Side-chain edits in a minibinder against the Ig-like domain of human alpha-protein kinase 3

The target was an immunoglobulin-like domain of human alpha-protein kinase 3. The site considered here comprised its N-terminal segment, a neighboring strand and nearby loops. The binder was a 72-residue helical miniprotein. All structures and binding effects below were predicted by computation, and none is an experimental finding.

Target sequence: PQVIRKIRVEQFPDASGSLKLWCQFFNILSDSVLTWAKDQRPVGEVGRSAGDEGPAALAIVQASPVDCGVYRCTIHNEHGSASTDFCLS

Starting binder sequence: SKSKVEILKKYYQEGLEKGNDRETLDAIADQAIADIRENGDDDDDLDEDDIEEFAENFKKSLFAAVEAKKSS

Modelled complex:
């Protein structure tokens, strides 16, 4: 798998204070597992079918200073892994 | 601009159809990277070092796909 778009952050358009972190991987060979982590602690996990290269997203509901940290999205399969980090401050 | 996924899928398919040696696969991978730079989504998170790393990983993935096809 390969990173084709590094993590970026967007605010939700409803002015709720929630943030969306998203990135994108290329994953054509095998089914994969996608993991989100904050400061090296897992915060989410989802399976991805081979050829499913849609955006991977993590929502931070009502973001506050405690949500600051280093976020990582990793995709892993039998052919290897790829990851991208983002420091939310 | 085009989605990077659509561009990469095009060149993966070309590599699987035409790839019989490393030189041909290298040429296809180089074209894929050039097409990404010219026609892909703007991505200001990727500098030249990032693009070079991406290119190496793409070539590695393309070679693995071709070898898996030969083994099936």
């Amino acid at each position: 798998p390969q990173v084709i778009r590094k993590i970026r952050v967007e605010q939700f358009p409803d002015a709720s204070g929630s943030l969306k972190l998203w990135c994108q991987f290329f994953n054509i060979l095998s089914d994969s597992v996608l993991t989100w982590a904050k400061d090296q602690r897992p915060v989410g996990e989802v399976g991805r079918s081979a050829g499913d290269e849609g955006p991977a997203a993590l929502a931070i509901v009502q973001a506050s200073p405690v949500d600051c940290g280093v976020y990582r999205c990793t995709i892993h399969n039998e052919h290897g892994s790829a990851s991208t980090d983002f420091c939310l401050s | 601009s085009k989605s990077k996924v659509e561009i990469l899928k095009k060149y993966y398919q070309e590599g699987l159809e035409k790839g019989n040696d490393r030189e041909t696969l290298d040429a296809i991978a180089d074209q894929a990277i050039a097409d990404i730079r010219e026609n892909g989504d703007d991505d200001d998170d990727l500098d030249e070092d990032d693009i070079e790393e991406f290119a190496e990983n793409f070539k590695k993935s393309l070679f693995a796909a071709v070898e898996a096809k030969k083994s099936s």

The starting binder could not be placed reliably on the target. Each variant was made from, and compared with, the best design available at that point, called the parent sequence. Edited residues always belong to the binder.

The first edit was Ser61→Asp in helix 3, where the serine had no contacts that could be assigned with confidence. Its predicted effect on binding was favorable, and the variant became the parent sequence. Asp61 formed a hydrogen bond with target Gln2 and lay against target Leu29. A carboxylate is a good acceptor for a glutamine amide, and this pairing may have helped fix the binder's position.

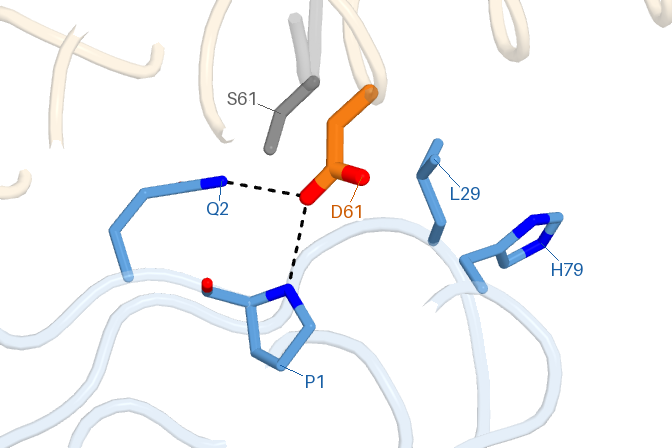
Ser61→Asp near target Pro1, Gln2, Leu29 and His79, with the old side chain gray, the new one orange and target residues blue. Dashes in these pictures mark polar contacts in a single prediction; the description keeps to bonds found in a majority of the models.

Asp43→Glu lengthened a loop residue that formed salt bridges with target Arg5 and Arg8. In this variant, predicted recognition of the target was essentially intact, and the parent sequence was retained. Glu43 kept the bridge to Arg8 and hydrogen-bonded to both arginines through its backbone. Preserving the negative charge was apparently sufficient in this setting.

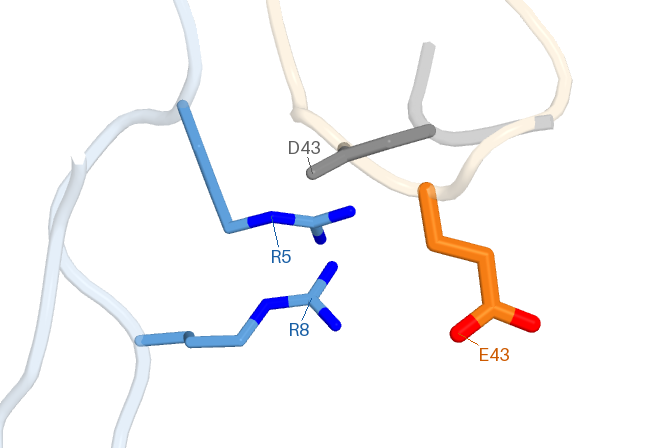
Asp43→Glu beside target Arg5 and Arg8.

Phe54→Asp replaced a helix 3 ring that rested on target Gln2, Val3 and Ile4. The edit was predicted to be a major setback and was dropped. The variant had no dependable binding position, probably because a short, charged side chain could not cover this largely nonpolar stretch and would be costly to bury there.

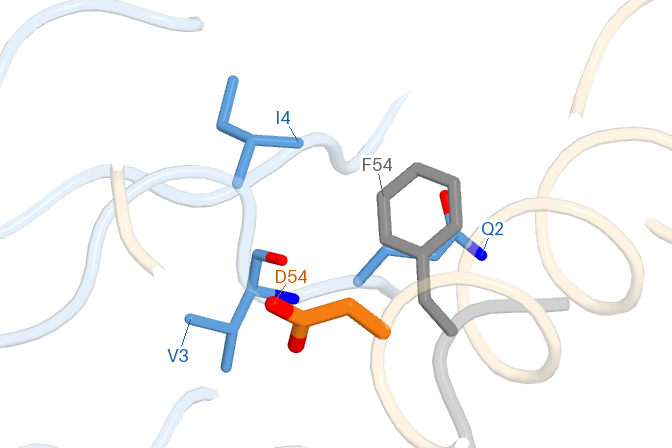
Phe54→Asp near target Gln2, Val3 and Ile4, with the variant overlaid on the earlier design's pose.

Leu8→Phe altered a helix 1 residue that sat against target Phe26. The computed effect on binding was unfavorable, so leucine stayed. Phe8 touched both Phe26 and Ile4 of the target, and binder Val5 also reached Ile4. These added contacts did not explain the result, although the rigid ring may have fitted the space less well.

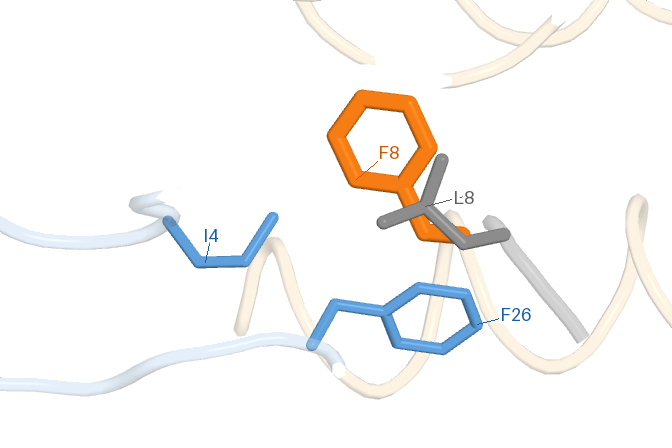
Leu8→Phe beside target Ile4 and Phe26.

Leu8→Met exchanged the same partner of target Phe26 for an unbranched, flexible side chain. Modelled recognition was poorer, and the edit was not kept. The binder no longer settled into a well-defined position. Since methionine is also nonpolar and of similar size, leucine's shape seemed to matter as well as its hydrophobicity.

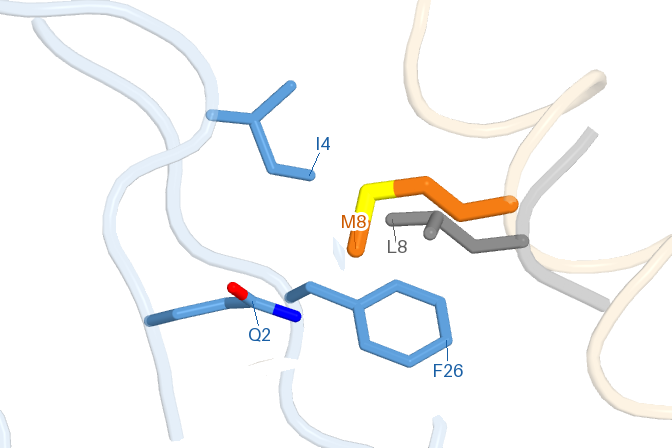
Leu8→Met near target Gln2, Ile4 and Phe26.

Leu8→Arg introduced a positive charge at this contact with target Phe26. It was expected to be a severe setback and was discarded. Again the complex could not be modelled with confidence. Burying a guanidinium group among nonpolar side chains, near a target segment that was already basic, was probably costly.

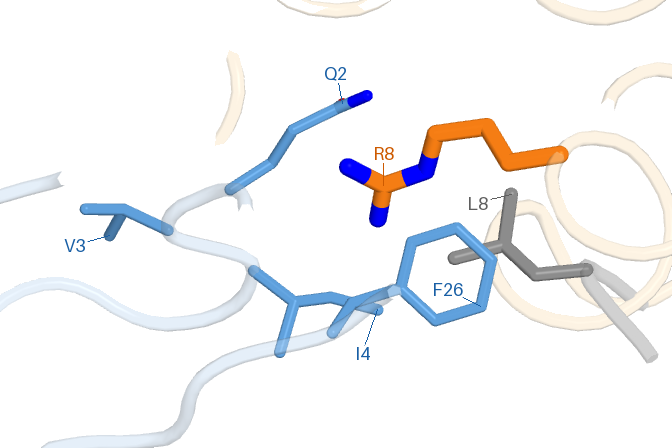
Leu8→Arg near target Gln2, Val3, Ile4 and Phe26.

Asp61→Phe replaced the residue that hydrogen-bonded to target Gln2 and touched Leu29. The predicted effect on binding was unfavorable, and aspartate remained. Like the original serine, phenylalanine left the binder's placement uncertain. The ring could not accept a hydrogen bond as the carboxylate had, and any nonpolar contact it offered apparently failed to compensate.

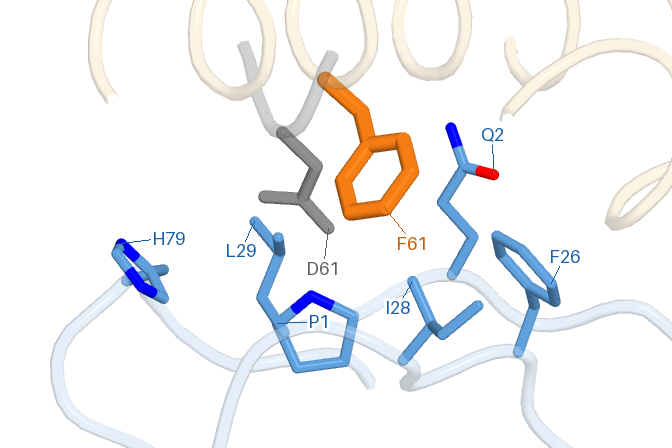
Asp61→Phe near target Pro1, Gln2, Phe26, Ile28, Leu29 and His79.

Phe54→Met changed the ring lying over target Gln2, Val3 and Ile4 to a flexible thioether chain. Computed recognition was better, and this variant became the parent sequence. Met54 contacted Gln2 and Ile4 but not Val3, while binder Leu46 gained a contact with Ile4. Methionine preserved the nonpolar character that aspartate had removed, and its slimmer shape may have let the loop approach the target.

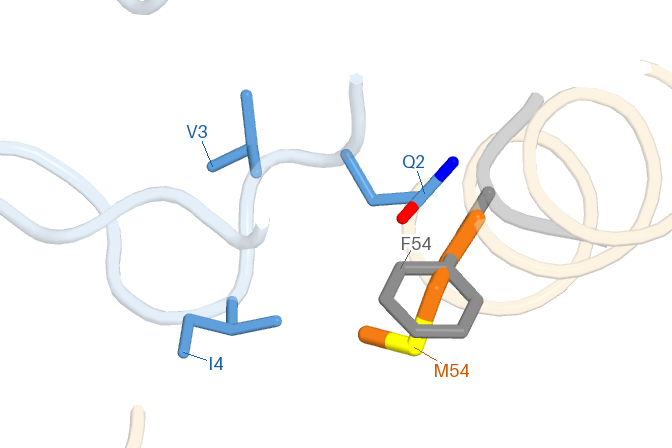
Phe54→Met beside target Gln2, Val3 and Ile4.

Asp44→Phe/Leu46→Phe placed aromatic rings in the loop, where Asp44 had touched target Arg5 and Leu46 had touched Ile4 and Lys6. The pair was predicted to be a wash and was not carried forward. Phe44 found no consistent partner, whereas Phe46 extended its reach to target Val3. Binder Met54 lost its contact with Ile4, and the loop's backbone hydrogen bonds shifted. Gains and losses may have cancelled, but the edits were not tested separately.

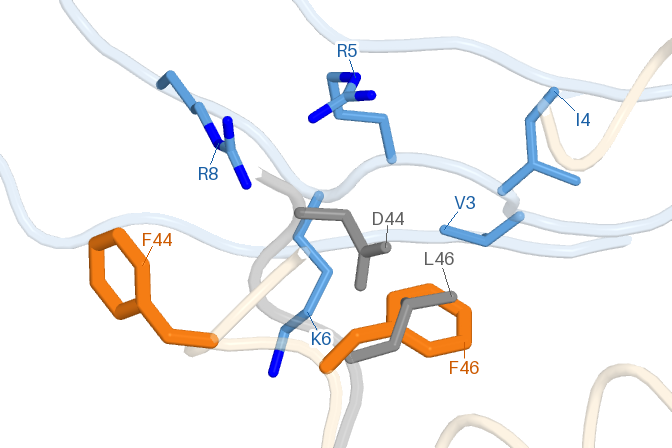
Asp44→Phe/Leu46→Phe near target Val3, Ile4, Arg5, Lys6 and Arg8.

Asp43→Glu was then made in the Met54 parent sequence, where Asp43 had a salt bridge to target Arg5 and backbone hydrogen bonds to Arg5 and Arg8. Its modelled effect on binding was unfavorable, and it was set aside. Glu43 kept the backbone bonds but lost the bridge, and binder Lys4 and Lys60 lost hydrogen bonds to the target backbone. Together with the earlier neutral result, this suggested that the longer acid was tolerated only when it could still pair with an arginine.

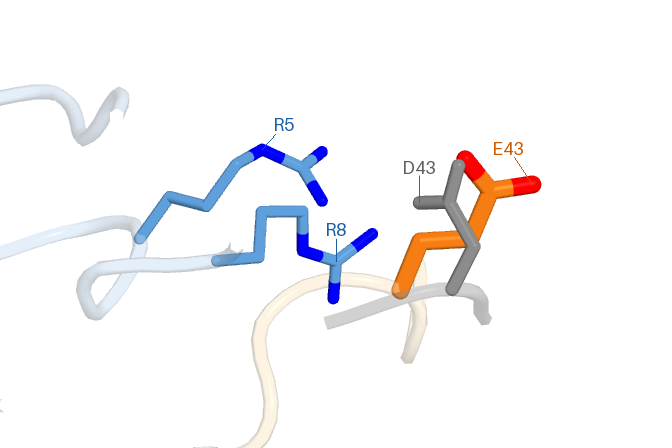
Asp43→Glu in the Met54 background, beside target Arg5 and Arg8.

Leu8→Phe was also repeated in this background, with the leucine still resting on target Phe26. Predicted recognition was poorer, and the parent sequence stood. Phe8 again reached target Ile4 as well as Phe26, but binder Leu46 and Met54 both lost contact with Ile4. The larger ring may have claimed space at its neighbors' expense.

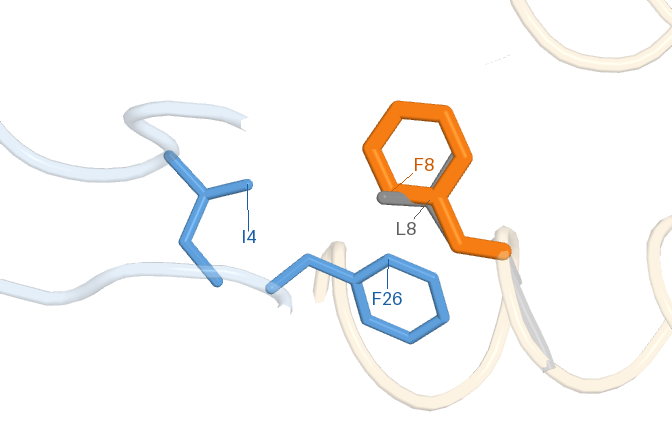
Leu8→Phe in the Met54 background, beside target Ile4 and Phe26.

Asp61→Ala removed the carboxylate from the residue contacting target Gln2 and Leu29. The edit was computed to be a large setback and was rejected. Ala61 still touched Leu29 but made no hydrogen bond to Gln2, and contacts along binder helix 1 rearranged. With serine, phenylalanine and alanine all faring worse than aspartate, the carboxylate's bond to Gln2 appeared to be the important feature.

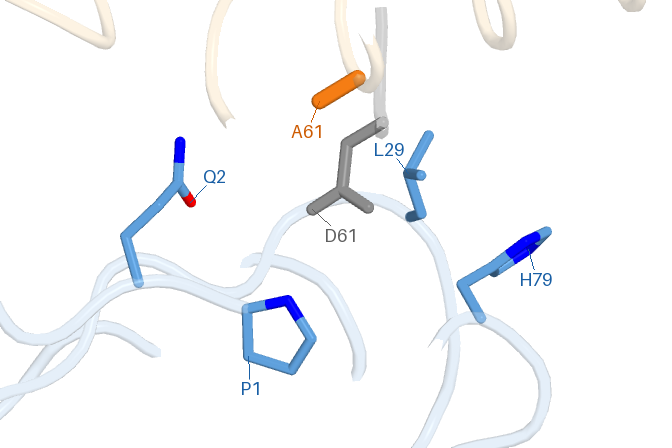
Asp61→Ala near target Pro1, Gln2, Leu29 and His79.

Leu8→Ile/Ala64→Trp combined an edit at the contact with target Phe26 and one in helix 3, where Ala64 only grazed target Leu29 and His79. The predicted effect on binding was strongly unfavorable, and neither edit was kept. Ile8 still met Phe26, and Trp64 remained marginal despite its size. Binder Leu46 and Met54 lost contact with target Ile4. Isoleucine's different branching may have disturbed the packing, but the tryptophan could also have been responsible.

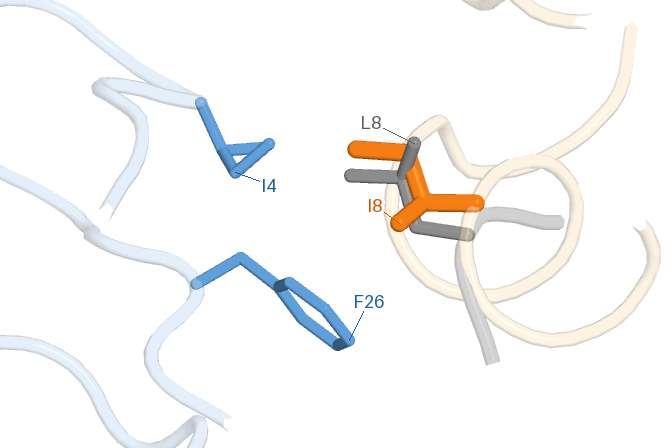
The Leu8→Ile edit of this pair, beside target Ile4 and Phe26.

Phe58→Ser shrank a helix 3 residue that contacted both Gln2 and Phe26 of the target. Recognition was expected to be poorer, so phenylalanine was retained. Ser58 merely brushed Gln2 and no longer reached Phe26, and binder Leu46 lost contact with target Ile4. Removing the ring probably left a gap in the nonpolar center of the interface.

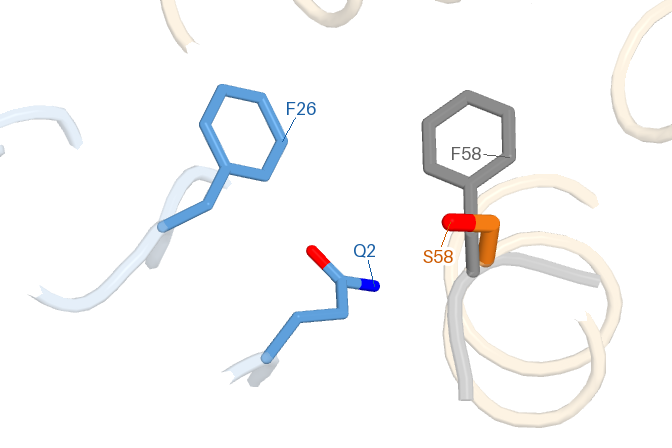
Phe58→Ser near target Gln2 and Phe26.

Tyr12→Gln/Ala68→Lys changed a helix 1 residue lying on target Ile28 and Leu29 and a helix 3 residue with no persistent target contact. The pair was predicted to be an improvement and became the parent sequence. Gln12 kept both contacts and added target Phe26, while Lys68 formed a salt bridge with target Glu78. Binder Asp61 shifted from Leu29 to His79. The new charge pair and the fit of the narrower glutamine were both plausible contributors, and their effects could not be separated.

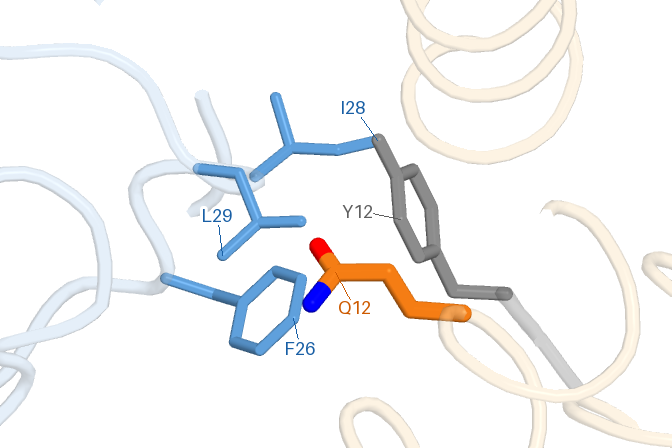
The Tyr12→Gln edit of this pair, beside target Phe26, Ile28 and Leu29.

Val5→Ser/Asp50→Glu altered a helix 1 residue touching target Glu53 and a helix 3 residue salt-bridged to target Lys6. The computed effect on binding was strongly unfavorable, and the variant was dropped. Ser5 made only glancing contact with target Ile4, Phe26 and Glu53. Glu50 kept the bridge, but the adjacent loop rearranged, and binder Asp43 lost its salt bridge to Arg8. Either a small polar residue beside the nonpolar patch or a longer acid displacing the loop could have caused the decline.

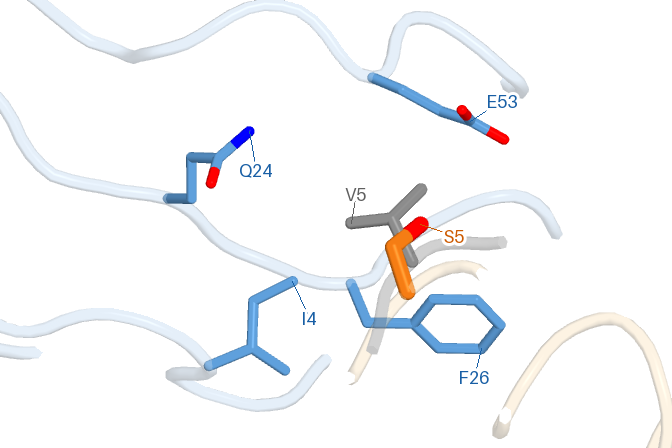
The Val5→Ser edit of this pair, near target Ile4, Gln24, Phe26 and Glu53.

Val5→Leu/Asn57→Ser edited the valine next to target Glu53 and a helix 3 asparagine resting on target Gln2. Modelled recognition was far better, and the variant became the parent sequence. Leu5 lay against target Ile4 and Phe26. Ser57 hydrogen-bonded to the backbone of target Pro1 and, through both side chain and backbone, to Gln2. Binder Lys9 and Leu16 gained contacts with Glu53 and Leu29, respectively. Leucine may have filled the nonpolar patch while the short serine allowed a closer approach to the target's N terminus, although neither edit was tested alone.

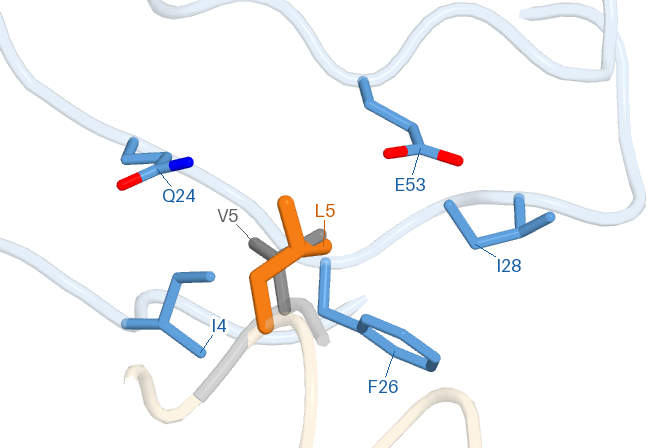
The Val5→Leu edit of this pair, near target Ile4, Gln24, Phe26, Ile28 and Glu53.

Leu8→Ser put a small polar side chain at the contact with target Phe26. It was predicted to be a major setback and was not adopted. Ser8 still touched Phe26, but binder Gln12 left Phe26 and Leu29 for a hydrogen bond with target Asn27, and binder Lys9 lost its contact with Glu53. Helix 1 probably needed leucine's bulk and shape to sit properly.

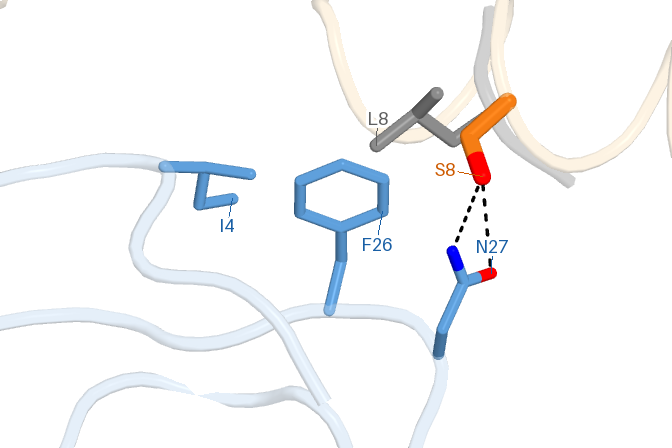
Leu8→Ser near target Ile4, Phe26 and Asn27.

The best design overall carried Val5→Leu/Tyr12→Gln/Phe54→Met/Asn57→Ser/Ser61→Asp/Ala68→Lys. It was predicted to bind far better than the starting sequence, and its interface was modelled with confidence.

Final binder sequence: SKSKLEILKKYQQEGLEKGNDRETLDAIADQAIADIRENGDDDDDLDEDDIEEMAESFKKDLFAAVEKKKSS

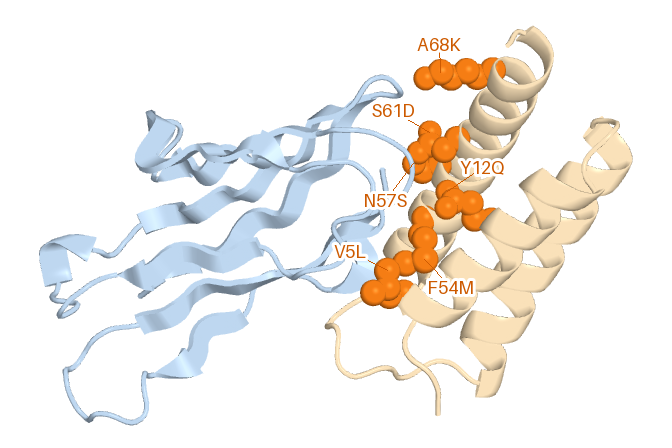
The final complex, with the target pale blue, the binder pale orange and side chains that differ from the start shown as orange spheres.

The predictions favored a closely fitted nonpolar center over target Ile4 and Phe26, supplied by binder Leu5, Leu8, Leu46, Met54 and Phe58, with Gln12 and Leu16 extending toward target Leu29. Leucine was preferred at position 8 over every alternative tried, methionine at 54 and the aromatic ring at 58. Around this center, target Gln2 called for hydrogen-bonding partners, chiefly Asp61, accompanied by the small Ser57. Target Arg5, Lys6 and Arg8 were matched by binder aspartates 41, 43, 45 and 50, and target Glu53 and Glu78 by binder Lys9 and Lys68. Support for positions 5, 12, 57 and 68 came only from paired edits. The predictions argued against charged or small polar residues in the center, removal of the carboxylate at 61 and lengthening of Asp43, and they showed no benefit from added aromatic bulk.